# An antibody Fv against a molybdopterin synthase sulfur carrier

The target was the sulfur carrier subunit of molybdopterin synthase from Euryarchaeota, a small protein involved in making the molybdenum cofactor. The site combined an acidic loop, hydrophobic strand residues and a basic patch.

Target sequence: MVKVKLFANFREIAGVREVEIDARDVYELLNKLVVEFPKMRELVFEGDRVREYVNIMVNEDLVRGNKDLSPSDVVAIFPPVSGGK

Starting Fv: VH: EVQLVESGGGLVQPGRSLTLSCGASGFTFGKRIMHWVRQAPGKGLEWVSGISGKGNRAGYADSVKGRFIISRDNAKNSLYLHMRSLTAEDTALYYCAKSVFGSNPDDDPRDYWGQGTLVTVSS VL: QSVLTQPPSVSAAPGQKVAISCSGSTSDIEDNDVSWYQQFPGTAPKLLLYDDDKRQSGIPDRFSGSKSGTSATLGITGLQTGDEAVYFCSTINLILVRFLFGGGTKLTVL

Backbone model:
């Protein structure tokens, strides 16, 4: 089970700070996440593709595209950074 | 056990440059965001700069942006702060810090700070 | 401008309780996790709390944290003279690689 930390509006929708998901890569994890929390689907996906502005971190490393996961990994999911108003 | 040991501080004249180093052990250095945090005598904590585990993203406080460069060498488990155009306002004890981010079973998830290295900018 | 605001000082008698506030923007407080640090003179800061309300290993449960909107609070009960220190709130923005601190609150135990 991979630990998934949720921030900002992802945390608000889920009602929890973190969940555990059994997944072998990031895309599998994201698909399972939106099944568990259907209101997240429009934040994470546009059609079949992961939105480019969703920030995905694996252990403290910002990742692009798919990445393999191990049970010891921690995935964090953030909305786009609000740098201003 | 985690250890962070800063070095490279000293007395330096205004307008000069100085490089601080931090040696790290006891955790997977290349996986962790690292920071420099400073504290002027009798003042609070001021974040200076941070750098991602791979070294491809860095942040800077407005007060040092354009003058300081953070870098790391993951093969040497070392963090650096390259300081240019120093002024009296840069006089402080400089801490190397590893901040908390989620649990990782292979590493200690705790926040750690070194003892600091003193930089004094005076003519 | 990113600023975490704390009262400059608080005080109470031994055995009493205090609350130390920390306020800031939505992006600094509400959207990120808050940590709290204790610092005695001449020593490095010590992590007390992280993830808004989780105690670091070895921290007694009379230290507690909470967060509501853009305000976070460190609570200390059963005050001891050894609690006299400066307390800092902090937030980390992992995307901006930023480790922001409040101005600190000096706790005096009288």
């Amino acid at each position: 089970m991979v630990k998934v930390k949720l921030f900002a509006n992802f945390r608000e929708i889920a009602g929890v700070r973190e969940v555990e998901i059994d997944a072998r890569d990031v895309y599998e994890l994201l698909n399972k996440l939106v099944v568990e929390f259907p209101k997240m689907r429009e934040l994470v996906f546009e059609g079949d593709r992961v939105r480019e502005y969703v920030n995905i971190m694996v252990n403290e490393d910002l990742v692009r595209g798919n990445k393999d996961l191990s049970p010891s990994d921690v995935v964090a999911i953030f909305p786009p950074v609000s740098g201003g108003k | 056990e985690v250890q962070l040991v800063e070095s490279g501080g000293g007395l330096v004249q205004p307008g000069r440059s100085l490089t601080l180093s931090c040696g790290a052990s006891g955790f997977t250095f290349g996986k962790r965001i690292m920071h420099w945090v400073r504290q002027a005598p009798g003042k609070g904590l001021e974040w200076v700069s941070g750098i991602s585990g791979k070294g491809n993203r860095a942040g800077y406080a407005d007060s040092v942006k354009g003058r300081f460069i953070i870098s790391r060498d993951n093969a040497k488990n070392s963090l650096y702060l390259h300081m240019r155009s120093l002024t009296a306002e840069d006089t402080a004890l400089y801490y190397c810090a590893k901040s908390v981010f989620g649990s990782n079973p292979d590493d200690d998830p705790r926040d750690y700070w070194g003892q600091g290295t003193l930089v004094t900018v005076s003519s | 401008q990113s600023v975490l605001t704390q009262p400059p000082s608080v005080s109470a008698a031994p055995g009493q309780k205090v609350a130390i506030s920390c306020s800031g923007s939505t992006s600094d407080i509400e959207d990120n996790d808050v940590s709290w640090y204790q610092q005695f003179p001449g020593t490095a800061p010590k992590l007390l709390l992280y993830d808004d309300d989780k105690r670091q290993s070895g921290i007694p449960d009379r230290f507690s944290g909470s967060k509501s909107g853009t305000s976070a609070t460190l609570g200390i009960t059963g005050l001891q003279t050894g609690d006299e220190a400066v307390y800092f709130c902090s937030t980390i923005n992992l995307i901006l690689v930023r480790f922001l601190f409040g101005g600190g609150t000096k706790l005096t135990v009288l």

Structures and outcomes alike were computed rather than measured, with each effect reflecting how a predicted interface was rated. Numbering is sequential along each chain and follows no antibody scheme.

Initially, the heavy chain met target Asn59 to Leu62, CDR-L3 lay against target Met57, Phe78 and Val81, and light-chain aspartates paired with target Lys5, Arg11 and Arg17. Each variant was compared with the reference, the best design up to that point.

## The light-chain loops and CDR-H3

Light-chain D51W with D52W ranked far lower than the starting design. The aspartates had formed salt bridges with target Lys5 and Arg17, respectively, and the variant could not be placed reliably. Bulky, uncharged rings probably suited this basic patch poorly.

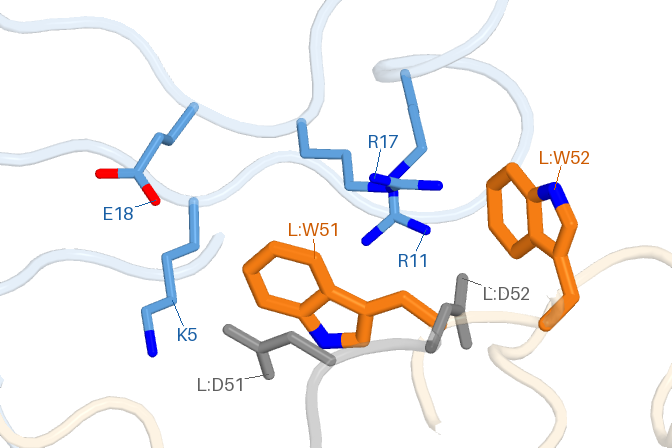
Light-chain D51W and D52W near target Lys5 and Arg17, with old side chains gray, new ones orange and target residues blue. Here and below, any dashes link polar atoms that lie close in one sampled model; some don't hold up in repeat predictions, and the text doesn't count them.

Heavy-chain P105A with light-chain D31N left the ranking essentially unchanged. The heavy-chain position made no lasting contact either way, and the light-chain asparagine rested on target Ala8 as the similarly sized aspartate had.

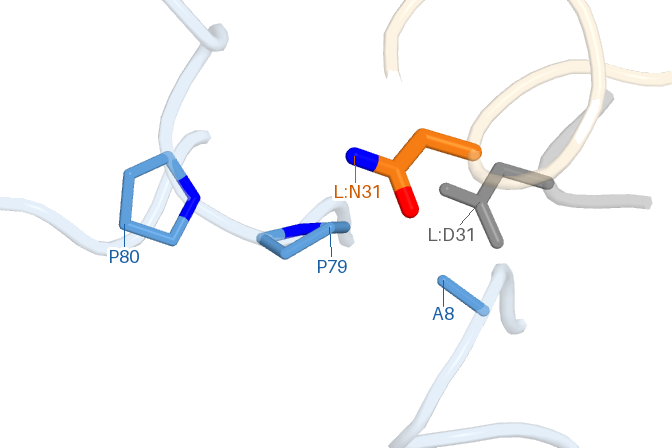
Light-chain D31N beside target Ala8.

Heavy-chain K54R, G102D, N104Q and P105N together also ranked about level. The glutamine gained packing against target Lys3 and Val74, while heavy-chain position 54 lost its salt bridge to target Asp61. Gains and losses may have cancelled.

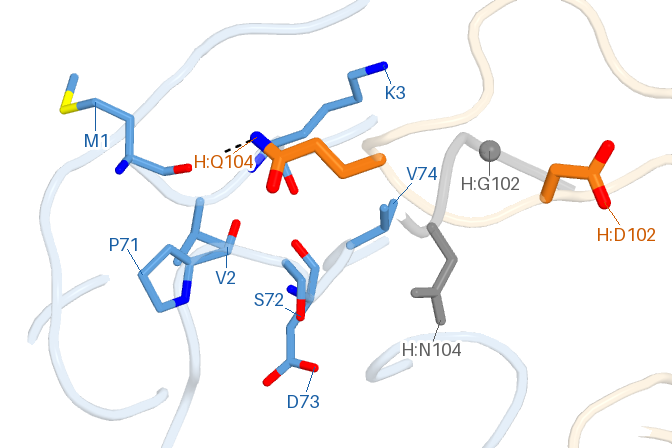
Heavy-chain N104Q and G102D near target Lys3 and Val74.

Light-chain I95P ranked higher and became the reference. Isoleucine had touched target Asn55, Met57, Phe78 and Val81, whereas proline sat against target Phe7 and Phe78. The pose shifted, giving heavy-chain Gly53 a backbone hydrogen bond with target Glu60. Proline restricts a loop and packs well on aromatic rings, which may have favored this placement.

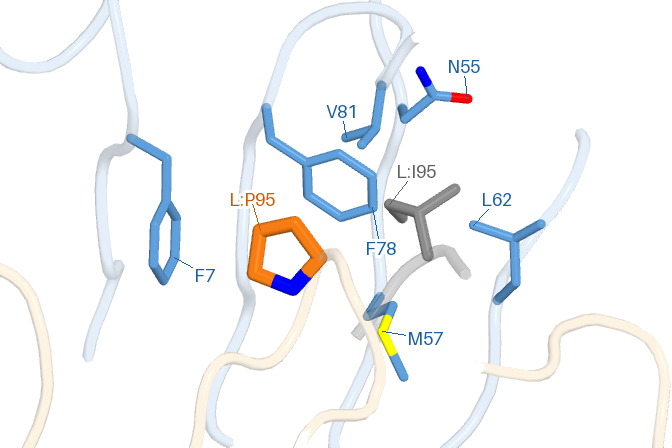
Light-chain I95P among target Phe7, Met57 and Phe78.

Light-chain D52G with P95L ranked lower. The aspartate had no stable contact in this reference, and glycine only grazed target Arg17. Leucine left the aromatic pair for target Asn55, Met57 and Val81, and heavy-chain Gly53 lost its backbone bonds, suggesting a partial reversal of the previous shift.

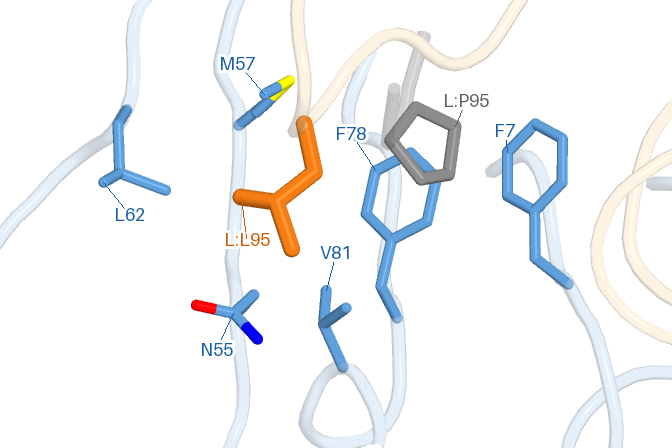
Light-chain P95L among target Asn55, Met57 and Val81.

## Around the target's acidic loop

Combining heavy-chain R32N, G53S and F101L with light-chain D31E sent the ranking far lower. The original heavy-chain residues had all contacted target Glu60, and the light-chain aspartate had paired with target Arg11. No dependable pose emerged, and no single swap could be blamed.

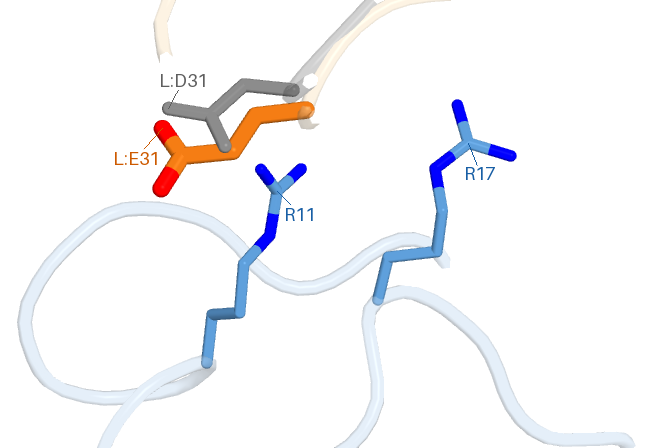
Light-chain D31E, overlaid on the earlier pose, near target Arg11 and Arg17.

Heavy-chain G53Y alone ranked far lower. The glycine backbone had hydrogen-bonded to target Glu60 and Asp61, while the variant's placement was uncertain. A large ring plausibly obstructed that close approach.

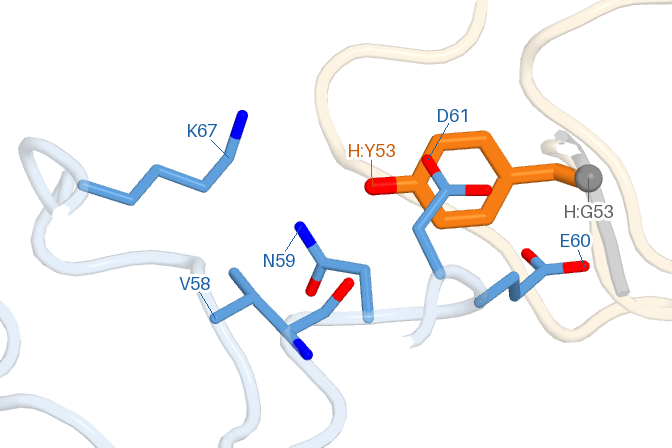
Heavy-chain G53Y, overlaid on the earlier pose, near target Glu60 and Asp61.

Heavy-chain I33N with G53R likewise ranked far lower. Both original residues had bonded to target Glu60 through their backbones, and the isoleucine had also packed against it. Lost packing or added bulk could have mattered, but there was no trustworthy pose to check.

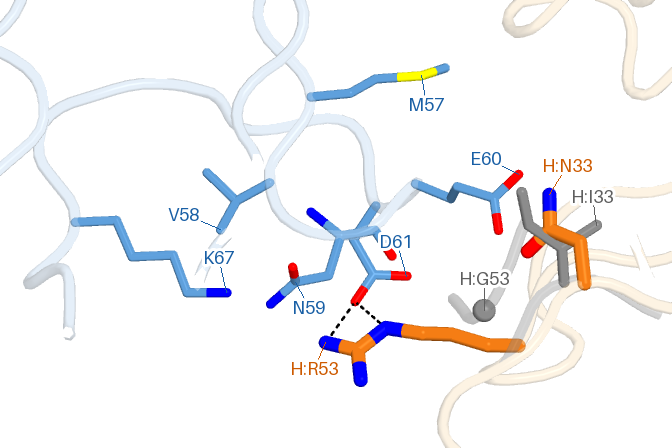
Heavy-chain G53R and I33N near target Asn59, Glu60 and Asp61.

With heavy-chain F101M, the ranking held about steady. Methionine kept the packing on target Glu60 but not Asn59, so a flexible hydrophobic side chain apparently sufficed in this pose. The reference kept phenylalanine.

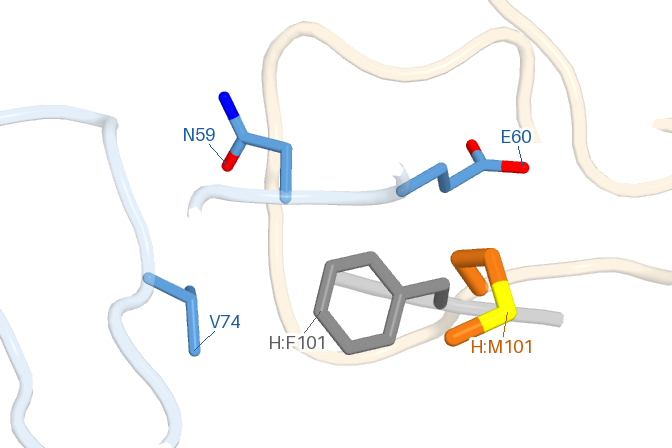
Heavy-chain F101M near target Asn59, Glu60 and Val74.

Heavy-chain G53Y with light-chain E30R ranked lower. In a shifted pose, tyrosine lay against target Glu60 and Asp61 without glycine's backbone bonds. The arginine gained a salt bridge to target Glu12, which seemingly could not make up for the losses.

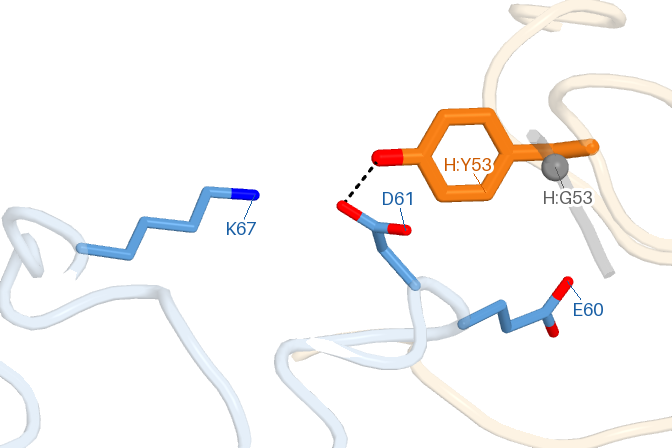
Heavy-chain G53Y beside target Glu60 and Asp61.

Heavy-chain G53S with N56S ranked higher, and both swaps were carried forward. Heavy-chain Ser53 kept glycine's backbone bonds and added hydrogen bonds to the backbone of target Asn59 and Glu60. Heavy-chain position 56 switched its bond from target Leu62 to Asp61, which heavy-chain Ser52 and Gly55 also engaged as the pose moved. Small hydroxyl groups probably supplied donors without crowding the loop, although neither swap was tested alone.

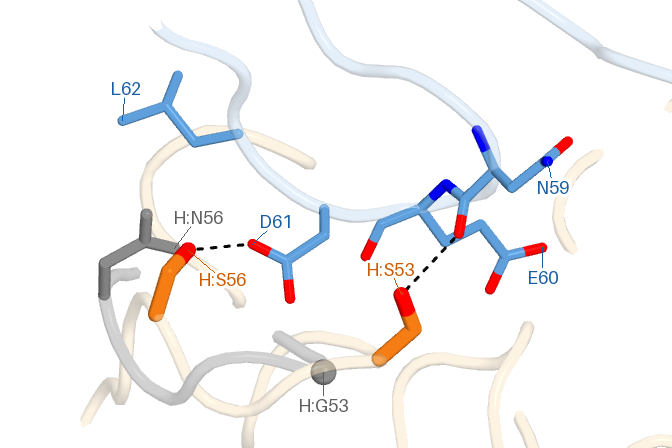
Heavy-chain G53S and N56S along target Asn59 to Leu62.

## The acidic loop and its flanks

Heavy-chain D106H with light-chain D51N ranked far lower. Histidine turned a glancing contact with target Ser72 into packing, while asparagine lost faint contacts with target Lys5 and Arg17. These local changes explained little, but the pose also moved, breaking hydrogen bonds from heavy-chain Ser52 and Ser53.

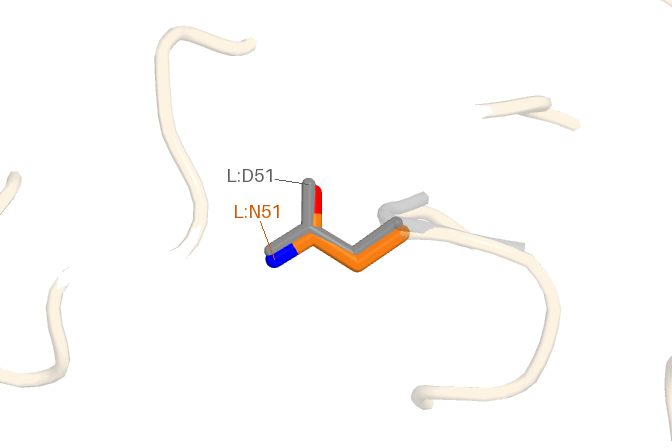
Light-chain D51N, with the old binder overlaid on the new pose and no target residue near enough to draw.

Heavy-chain G30S, K31R and R32K with light-chain D28E ranked higher, giving a new reference. Lysine at heavy-chain position 31 had only packed against target Asn59; arginine added hydrogen bonds to target Ser72 and a salt bridge to target Asp73. Heavy-chain Lys32 preserved the bridge to target Glu60, and the other two positions made no persistent contact. Arginine's branched, donor-rich tip was a plausible contributor, though its effect was not isolated.

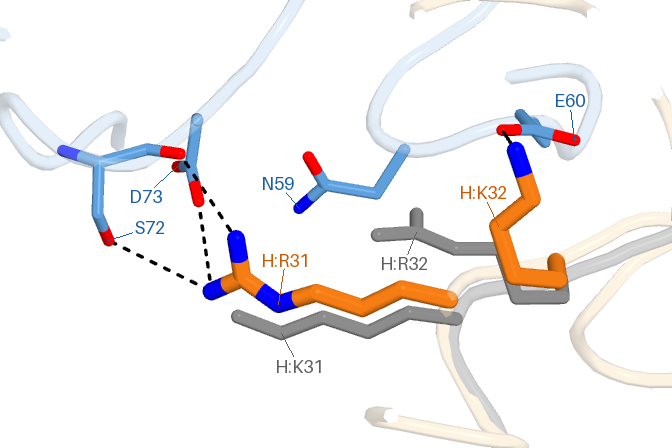
Heavy-chain K31R and R32K with target Asn59, Glu60, Ser72 and Asp73.

The ranking fell far lower with heavy-chain S53V and S56Y. Both serines had hydrogen-bonded to the acidic loop. Valine merely rested on target Glu60 and Asp61, and tyrosine found no regular partner, suggesting that bulk could not replace those bonds.

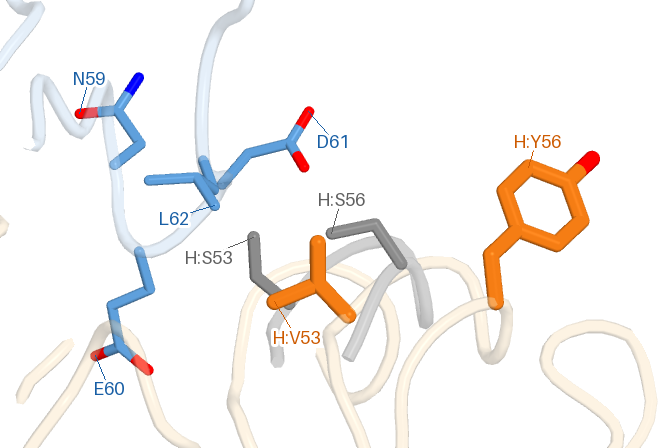
Heavy-chain S53V and S56Y near target Glu60 and Asp61.

## The hydrophobic face

Heavy-chain K54S with F101M ranked lower. Serine still bonded to target Asp61 but lost lysine's packing. Phenylalanine by now touched target Lys5, Phe7, Glu60, Val74 and Ala76, of which methionine retained only Glu60. The ring may have mattered more than when F101M was neutral, though the accompanying swap left this open.

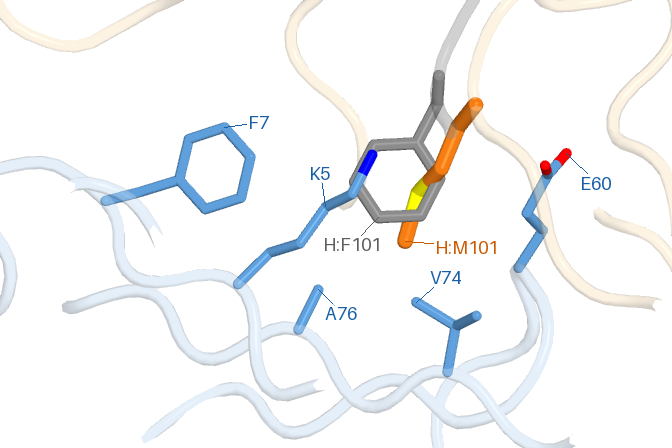
Heavy-chain F101M among target Phe7, Glu60, Val74 and Ala76.

A variant carrying heavy-chain S53A and G55D with light-chain P95G and R98M ranked far lower. Both heavy-chain positions lost their hydrogen bonds to the acidic loop as the pose shifted. Glycine only skimmed target Phe78, where proline had packed, and methionine lost faint contacts with the target's tail. Removing a hydroxyl, adding a negative charge and loosening CDR-L3 could each have contributed.

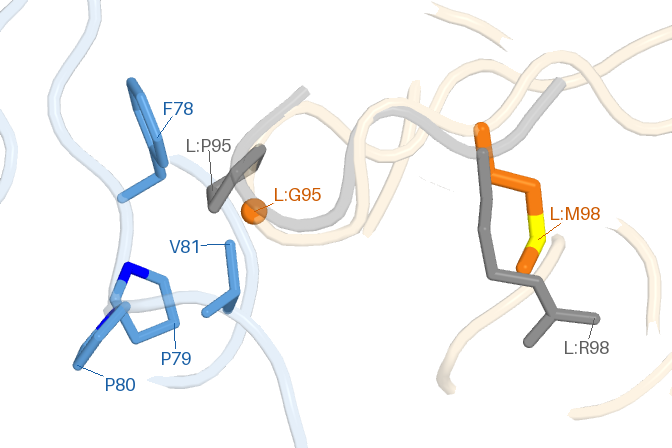
Light-chain P95G and R98M near target Phe78 to Val81, with the old binder overlaid on the new pose.

Heavy-chain R31Y with light-chain D31N, P95Q and L96M also came out far lower. Tyrosine kept the packing on target Asn59 but lost the bonds to target Ser72 and Asp73. The light-chain positions gave up packing on target Ala8, Phe78 and Val81, so the cost was probably shared between the chains.

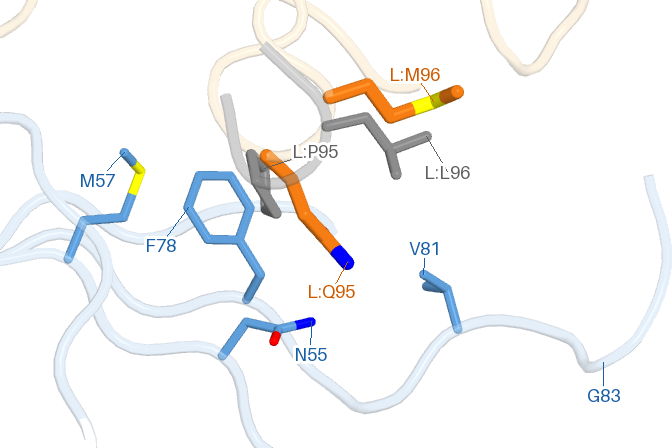
Light-chain P95Q and L96M near target Asn55, Phe78 and Val81.

## The whole interface

The best design carried heavy-chain G30S, K31R, R32K, G53S and N56S with light-chain D28E and I95P. It ranked far higher than the start, and its interface was predicted with moderate confidence.

Final Fv: VH: EVQLVESGGGLVQPGRSLTLSCGASGFTFSRKIMHWVRQAPGKGLEWVSGISSKGSRAGYADSVKGRFIISRDNAKNSLYLHMRSLTAEDTALYYCAKSVFGSNPDDDPRDYWGQGTLVTVSS VL: QSVLTQPPSVSAAPGQKVAISCSGSTSEIEDNDVSWYQQFPGTAPKLLLYDDDKRQSGIPDRFSGSKSGTSATLGITGLQTGDEAVYFCSTINLPLVRFLFGGGTKLTVL

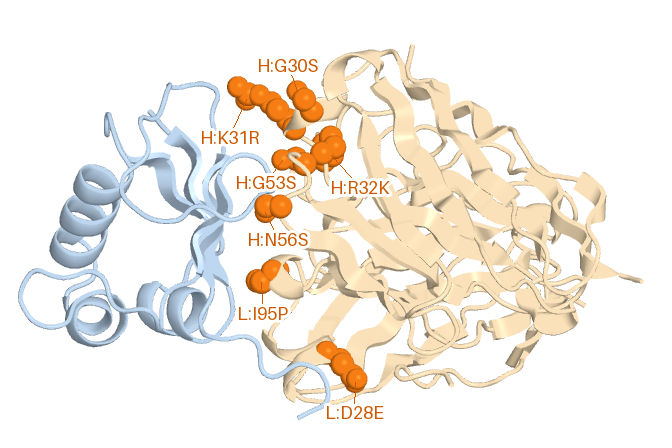
The final complex, with the target pale blue, the binder pale orange and side chains that differ from the start as orange spheres.

The predictions favored close hydrogen bonding around target Glu60 and Asp61, with serines at heavy-chain positions 52, 53 and 56 and a positive residue at 32. Beside them, heavy-chain Arg31 reached target Asp73, and heavy-chain Phe101 covered the neighboring strands. On the light chain, they favored Pro95 between two leucines against target Phe78 and Val81, with aspartates at 33, 51 and 52 facing the basic patch.

The changes to avoid, mostly inferred from combined swaps, were bulk at heavy-chain position 53, loss of the CDR-H2 hydroxyls, replacement of the CDR-L3 proline, and large uncharged rings in place of the CDR-L2 aspartates.